# Substitutions in a minibinder against a cellobiose PTS IIA component

The target was the IIA component of a bacterial cellobiose PTS family porter: MKKEDLQLAAFEIILNSGNARTLVHEAFNAMRDKNNQLAKQKLQEANDELLKAHQAQTDLLQEYANGTEIEMEIIMVHAQDHLMTTMTLREVAIEMLTLYQKVNEKGISS

The starting design was a 67-residue minibinder: SEELREELISIAIAAAIRVSASDASLESQREFNRAGRELKDAVKRGDDEEALRRFERVMRLARRILQ

Predicted starting complex, target first:
Amino acid sequence: MKKEDLQLAAFEIILNSGNARTLVHEAFNAMRDKNNQLAKQKLQEANDELLKAHQAQTDLLQEYANGTEIEMEIIMVHAQDHLMTTMTLREVAIEMLTLYQKVNEKGISS
Amino acid sequence: SEELREELISIAIAAAIRVSASDASLESQREFNRAGRELKDAVKRGDDEEALRRFERVMRLARRILQ
């Protein structure tokens, strides 16, 4: 695999993860504004971006499994770290949305 | 040339790392991503002139975002 191809894969991972991270932050903003439907929409959009980044990672793993020699670059390590931390951030945001929904429902039963 | 394209993409990757960690608005992030994808495609095609044009746009957006 050419170094250029590895750099392009890392670039795609970073770009899509960056979009997703921004969407997760917008979901947190929506939660604070009590707009849980918008927050849910933003988290779904973030998932769509992360799936694109994950596909690029999966394609590389497939090349490795097929015997293609892949030299690990520090940029690829950073791209993988960025992807994984953004996925975790989204999972945390999903749990926070659940919490906000429960808090918003508390005043109804009185 | 291949060496030029590799250098452009390497610099753009460093900028993308900083932009992705920034507090850029969704609109700015999407604009940067679009410019980055265009650069990626030009590099993949081996189009040195287009890669330079797209690189210049990527860096201009990065400077605006990262001030």

The site ran along a target helix, with nonpolar L8, F11, I14 and L15 flanked by polar residues such as E4, Q7, E12, N16 and N19. Target I75, H78 and H82 lay alongside. The binder's first helix set I9, A12, I13 and A16 against target F11, while its second brought F32 and N33 onto target L15.

All structures and binding effects here were computed rather than measured, so they may be mistaken. Each variant was compared with its parent, the best design up to that point.

## 1. A12->M, L26->F and N33->F

Combining A12->M, L26->F and N33->F gave a predicted loss in binding. In the parent, A12 lay against target F11, L26 against target T22, L23 and E26, and N33 hydrogen-bonded to the backbone of target L15. Phenylalanine cannot make that bond, but the variant could not be placed reliably, so the cause remained uncertain.

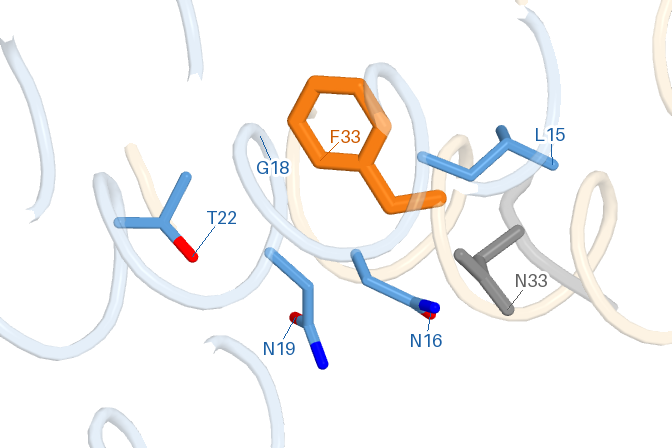
Binder N33->F near target L15, N16, G18 and N19, with the old side chain gray, the new one orange and target residues blue. Here and below, any dashes link polar atoms that lie close in one sampled model; the text follows the consensus of the predictions, so the two can differ.

## 2. I9->M, N33->S and G36->F

The variant with I9->M, N33->S and G36->F was a much poorer predicted binder. Binder G36 had only grazed target F11 and L15, and a phenyl ring may have needed more room than existed there. Without a trustworthy model of the complex, the substitutions at 9 and 33 were equally open to suspicion.

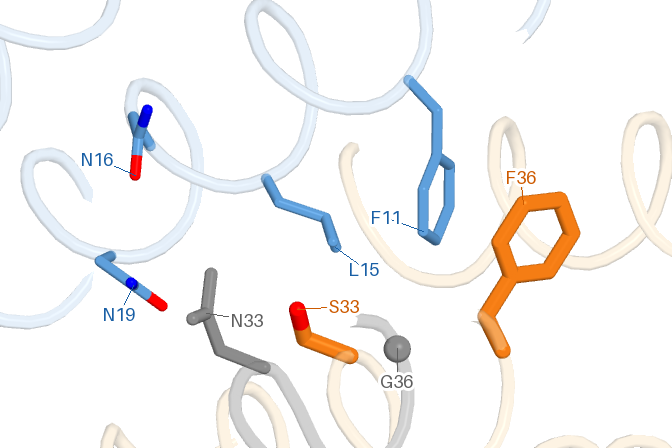
Binder N33->S and G36->F beside target F11, L15, N16 and N19.

## 3. S20->Q and G36->A

Together, S20->Q and G36->A produced a large predicted gain, and both were carried forward. Binder S20 had hydrogen-bonded to target H82, whereas the longer glutamine reached the backbone of target I14. On the second helix, the methyl group of A36 settled against target F11 and L15, plausibly filling a small hydrophobic gap. Binder L26 also gained contact with target H25, and binder R37 with target L15. Neither substitution was tested alone, so the credit could not be divided.

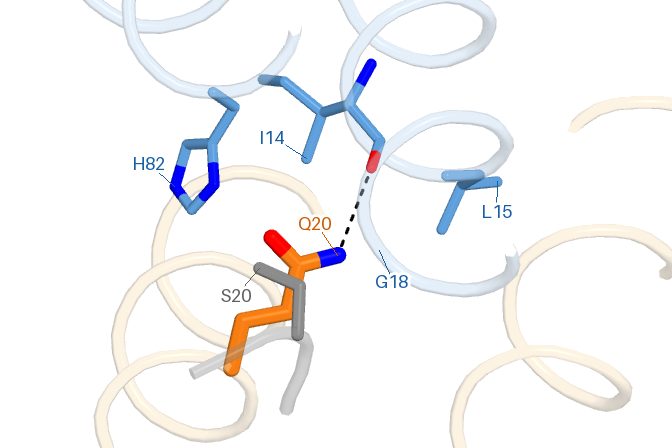
Binder S20->Q with target I14, L15, G18 and H82.

## 4. R30->K and A36->L

R30->K with A36->L was predicted to destabilize the complex severely. Lysine preserved the salt bridge to target E26, and leucine still met target F11 and L15. However, binder A12 lost contact with target F11, and binder N33 lost its bond to the target backbone. The bulkier leucine may have wedged the surfaces apart.

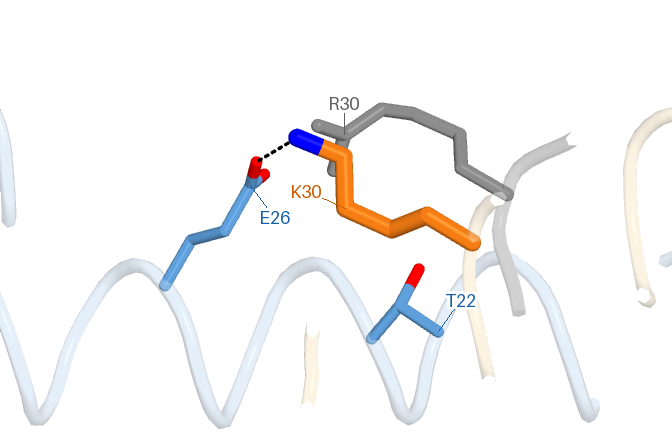
Binder R30->K next to target T22 and E26.

## 5. E2->M, I13->V and Q20->V

A large predicted loss followed E2->M, I13->V and Q20->V. Binder position 2 remained peripheral, while V13 kept target F11 and exchanged target Q7 for I75. Binder V20 rested on target H82, but its hydrocarbon side chain could not bond to the backbone of target I14, which probably contributed.

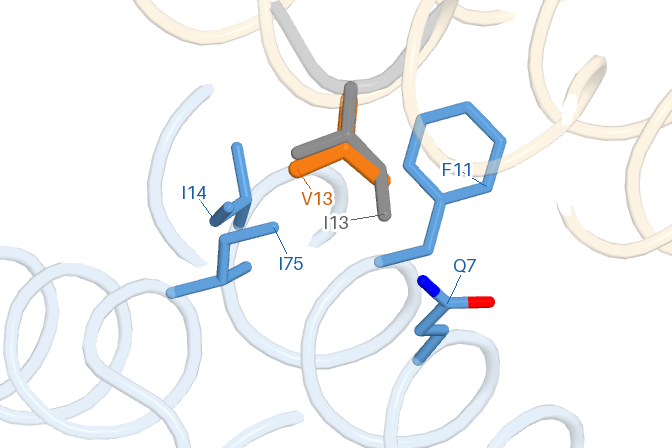
Binder I13->V among target Q7, F11, I14 and I75.

## 6. E6->N and Q20->R

The pair E6->N and Q20->R was predicted to be deleterious. Binder N6 touched target E4 as the glutamate had. Arginine shifted the hydrogen bond from the backbone of target I14 to that of G18 and brought its positive charge near target R21. That repulsion may have outweighed its contacts with target G18 and H82.

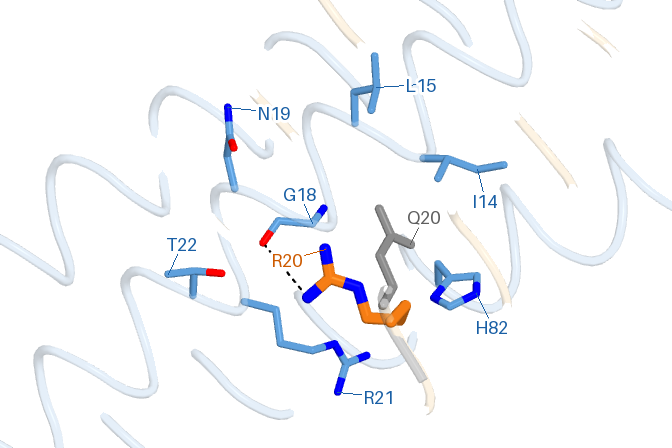
Binder Q20->R with target residues including I14, G18, R21 and H82.

## 7. I9->F and L26->V

Introducing I9->F and L26->V made a far poorer predicted binder. The ring retained contact with target Q7, L8 and F11, but binder A12 came away from F11, perhaps through crowding. The shorter V26 kept target T22 and E26 while losing H25. A new hydrogen bond from binder S10 to target Q7 was evidently insufficient compensation.

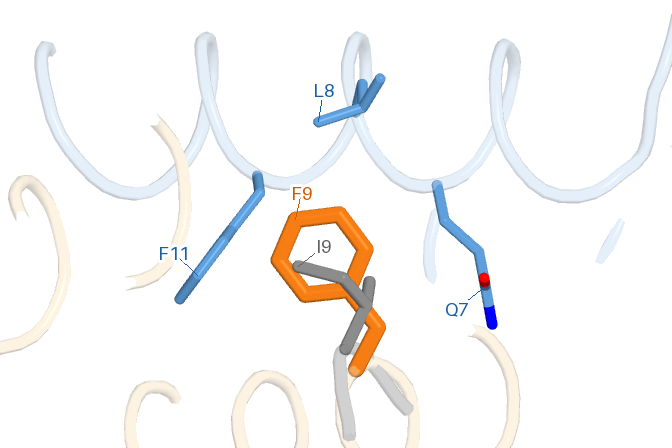
Binder I9->F against target Q7, L8 and F11.

## 8. I9->Y, A36->I and R37->N

I9->Y, A36->I and R37->N were predicted to be strongly deleterious in combination. No dependable binding geometry emerged, leaving only the parent's contacts as a guide. Positions 9 and 36 both faced target F11 and both grew. Asparagine also removed the charge with which binder R37 had paired with target E12.

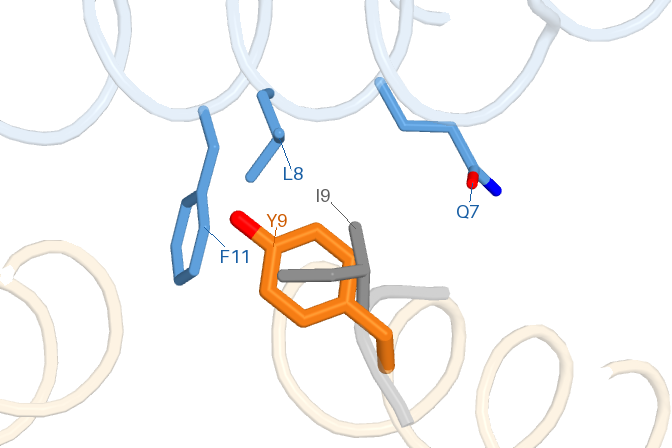
Binder I9->Y near target Q7, L8 and F11, with the variant superimposed on the parent's pose.

## 9. R5->K and K40->V

R5->K with K40->V was predicted to be neutral, and the parent was retained. Binder K5 maintained the salt bridge to target E4. Binder V40 still touched target F11 and E12 but gave up the L15 contact and the E12 salt bridge. Binder K44 paired with that glutamate instead, possibly offsetting this and other losses, including binder N33's bond to the target backbone.

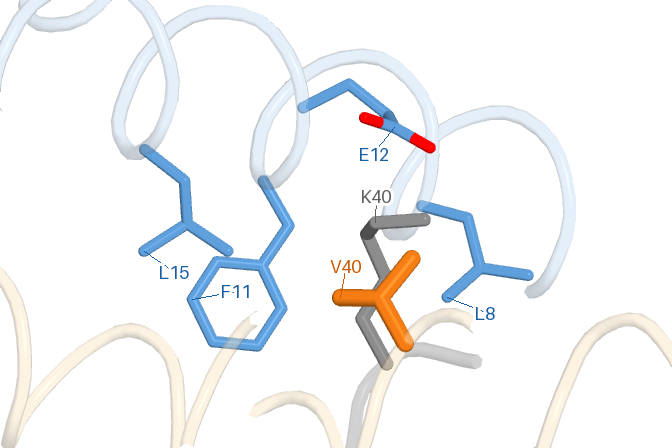
Binder K40->V beside target L8, F11, E12 and L15.

## 10. I9->G, I13->L and N33->S

The predicted loss from I9->G, I13->L and N33->S was large. Glycine removed most of position 9's packing against target Q7, L8 and F11, and it generally weakens helices as well. Binder L13 met target A10 and F11, while binder S33 bonded to target N19 in place of the L15 backbone. Binder R5 and A12 also lost their partners, so the damage may have had several sources.

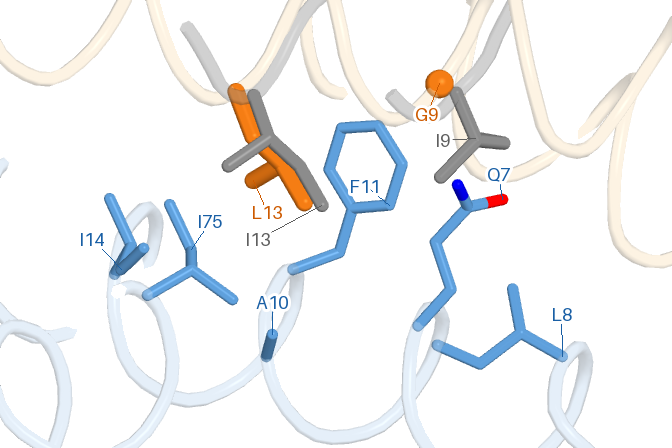
Binder I13->L and I9->G with target Q7, L8, A10, F11, I14 and I75.

## 11. I17->Y

On its own, I17->Y was predicted to destabilize the complex. Isoleucine had rested on target H78, whereas tyrosine lay against target H82. The compact aliphatic side chain apparently fitted this edge of the site better than a long aromatic one.

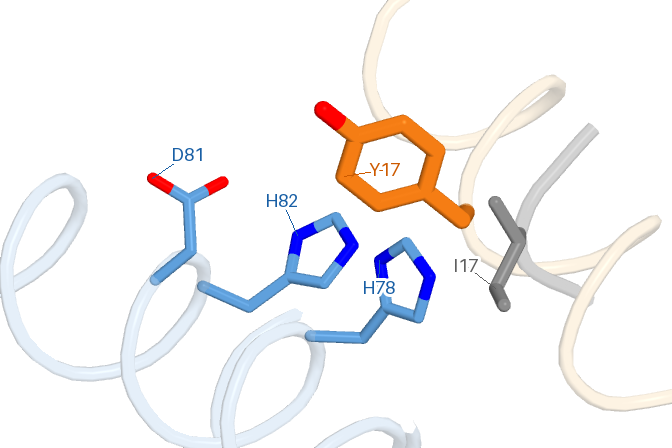
Binder I17->Y near target H78, D81 and H82.

## 12. I9->L

The single substitution I9->L gave a better predicted binder, which became the parent. Leucine touched the same target residues, Q7, L8 and F11, and neighbouring binder S10 gained a hydrogen bond to Q7. Since size was unchanged, the benefit may have come from leucine's different branching or its greater preference for helices.

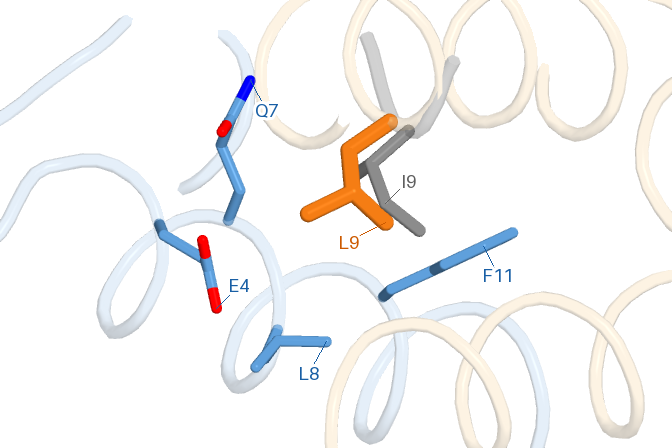
Binder I9->L against target E4, Q7, L8 and F11.

## 13. N33->F

N33->F, this time alone, brought a predicted loss. The ring contacted target L15 and G18 but sacrificed the hydrogen bond to the L15 backbone. Nonpolar contact seemed a poor exchange for the fit of a small amide here.

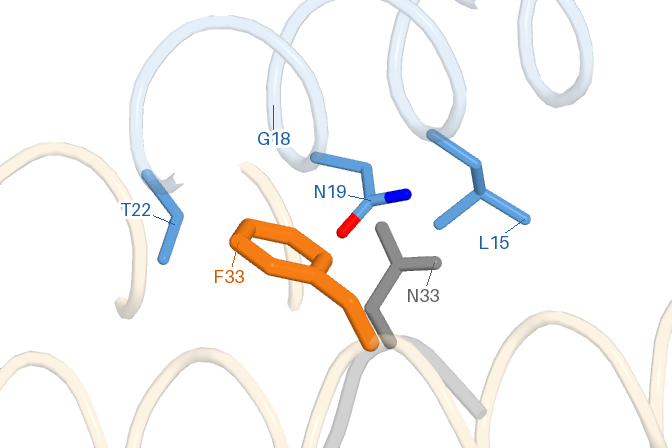
Binder N33->F beside target L15, G18, N19 and T22.

## 14. L9->F, R30->S and R37->S

L9->F, R30->S and R37->S were together predicted to destabilize the complex greatly. Phenylalanine kept leucine's partners, but the serines scarcely reached the target. The salt bridges from binder R30 to target E26 and from binder R37 to target E12 disappeared, as did the hydrogen bond to target N16. A looser second helix was a plausible cause, although F9 could have shared the blame.

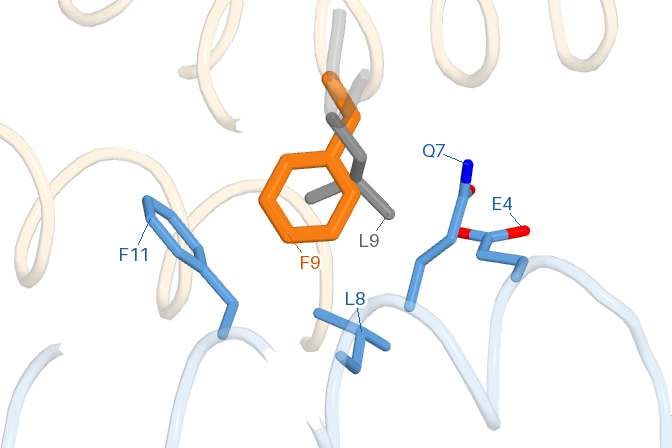
Binder L9->F with target E4, Q7, L8 and F11.

## 15. E2->R, E6->S and R37->Q

The combination of E2->R, E6->S and R37->Q was predicted to be beneficial, and all three were kept. Binder S6 added a side-chain hydrogen bond to target Q7 alongside the existing backbone one. Binder Q37 preserved the contact with target L15 and the bond to target N16, although neither it nor binder K40 now formed a salt bridge with target E12. Binder R2 lay against target K2 despite their like charges. Removing glutamates near target E4 may have helped, but no substitution was isolated.

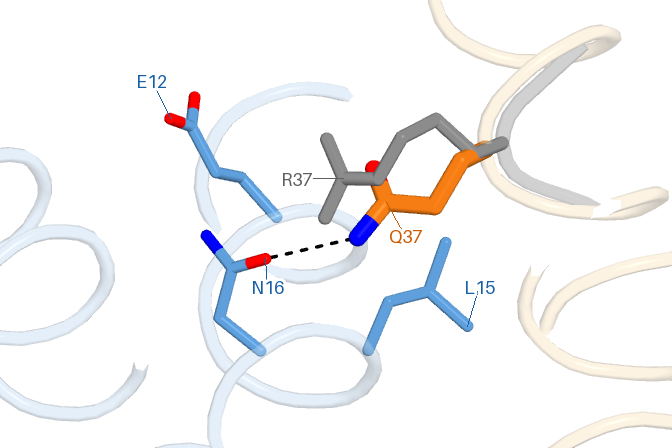
Binder R37->Q next to target E12, L15 and N16.

## 16. A12->R

A12->R alone caused a large predicted loss. Alanine had sat directly against target F11, and the variant yielded no reliable arrangement of the complex. A long, charged side chain probably could not be accommodated in that close, nonpolar space.

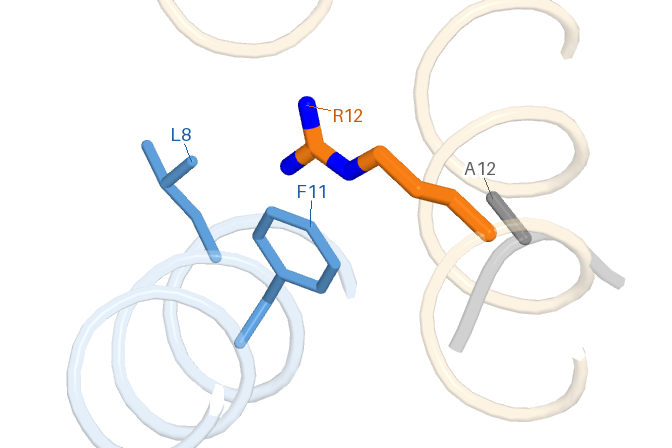
Binder A12->R near target L8 and F11.

## 17. R2->K

Predicted binding was essentially unchanged by R2->K, so the parent stood. The binder's new lysine remained near the like charge of target K2 but no longer packed against it, suggesting that this peripheral contact mattered little.

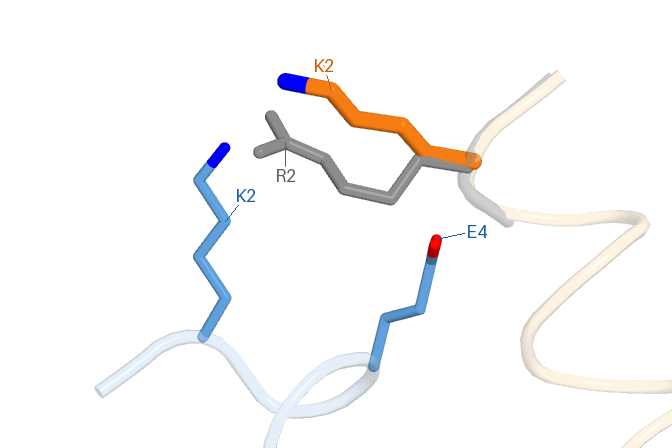
Binder R2->K beside target K2 and E4.

## The best design and what the target wants

Variant 15 was the best overall and a far better predicted binder than the start. It carried E2->R, E6->S, I9->L, S20->Q, G36->A and R37->Q.

Its sequence was: SRELRSELLSIAIAAAIRVQASDASLESQREFNRAAQELKDAVKRGDDEEALRRFERVMRLARRILQ

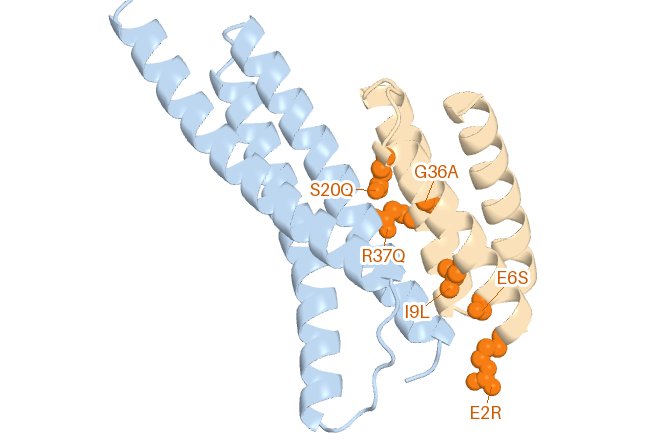
The final complex, with the target pale blue, the binder pale orange and side chains that differ from the start shown as orange spheres.

The predictions favored a closely fitted nonpolar surface over target L8, F11 and L15: leucine at binder position 9, isoleucine at 13, and alanine at 12 and 36. Further along, they favored isoleucine at 17 against target I14 and H78, with leucine retained at 26 beside target T22 and H25.

Around this core they favored uncharged hydrogen-bonding side chains. Binder S6 and S10 engaged target Q7, binder Q20 and N33 reached the backbone of target I14 and L15 respectively, and binder Q37 bonded to target N16. Salt bridges from binder R5 and R30 to target E4 and E26 persisted, while those to target E12 appeared dispensable.

The clearest things to avoid, each predicted to be deleterious alone, were arginine at binder position 12, tyrosine at 17 and phenylalanine at 33. On evidence from combined substitutions only, the predictions also disfavored aromatics or glycine at 9, bulky residues at 36, valine or arginine at 20, and serines at 30 and 37.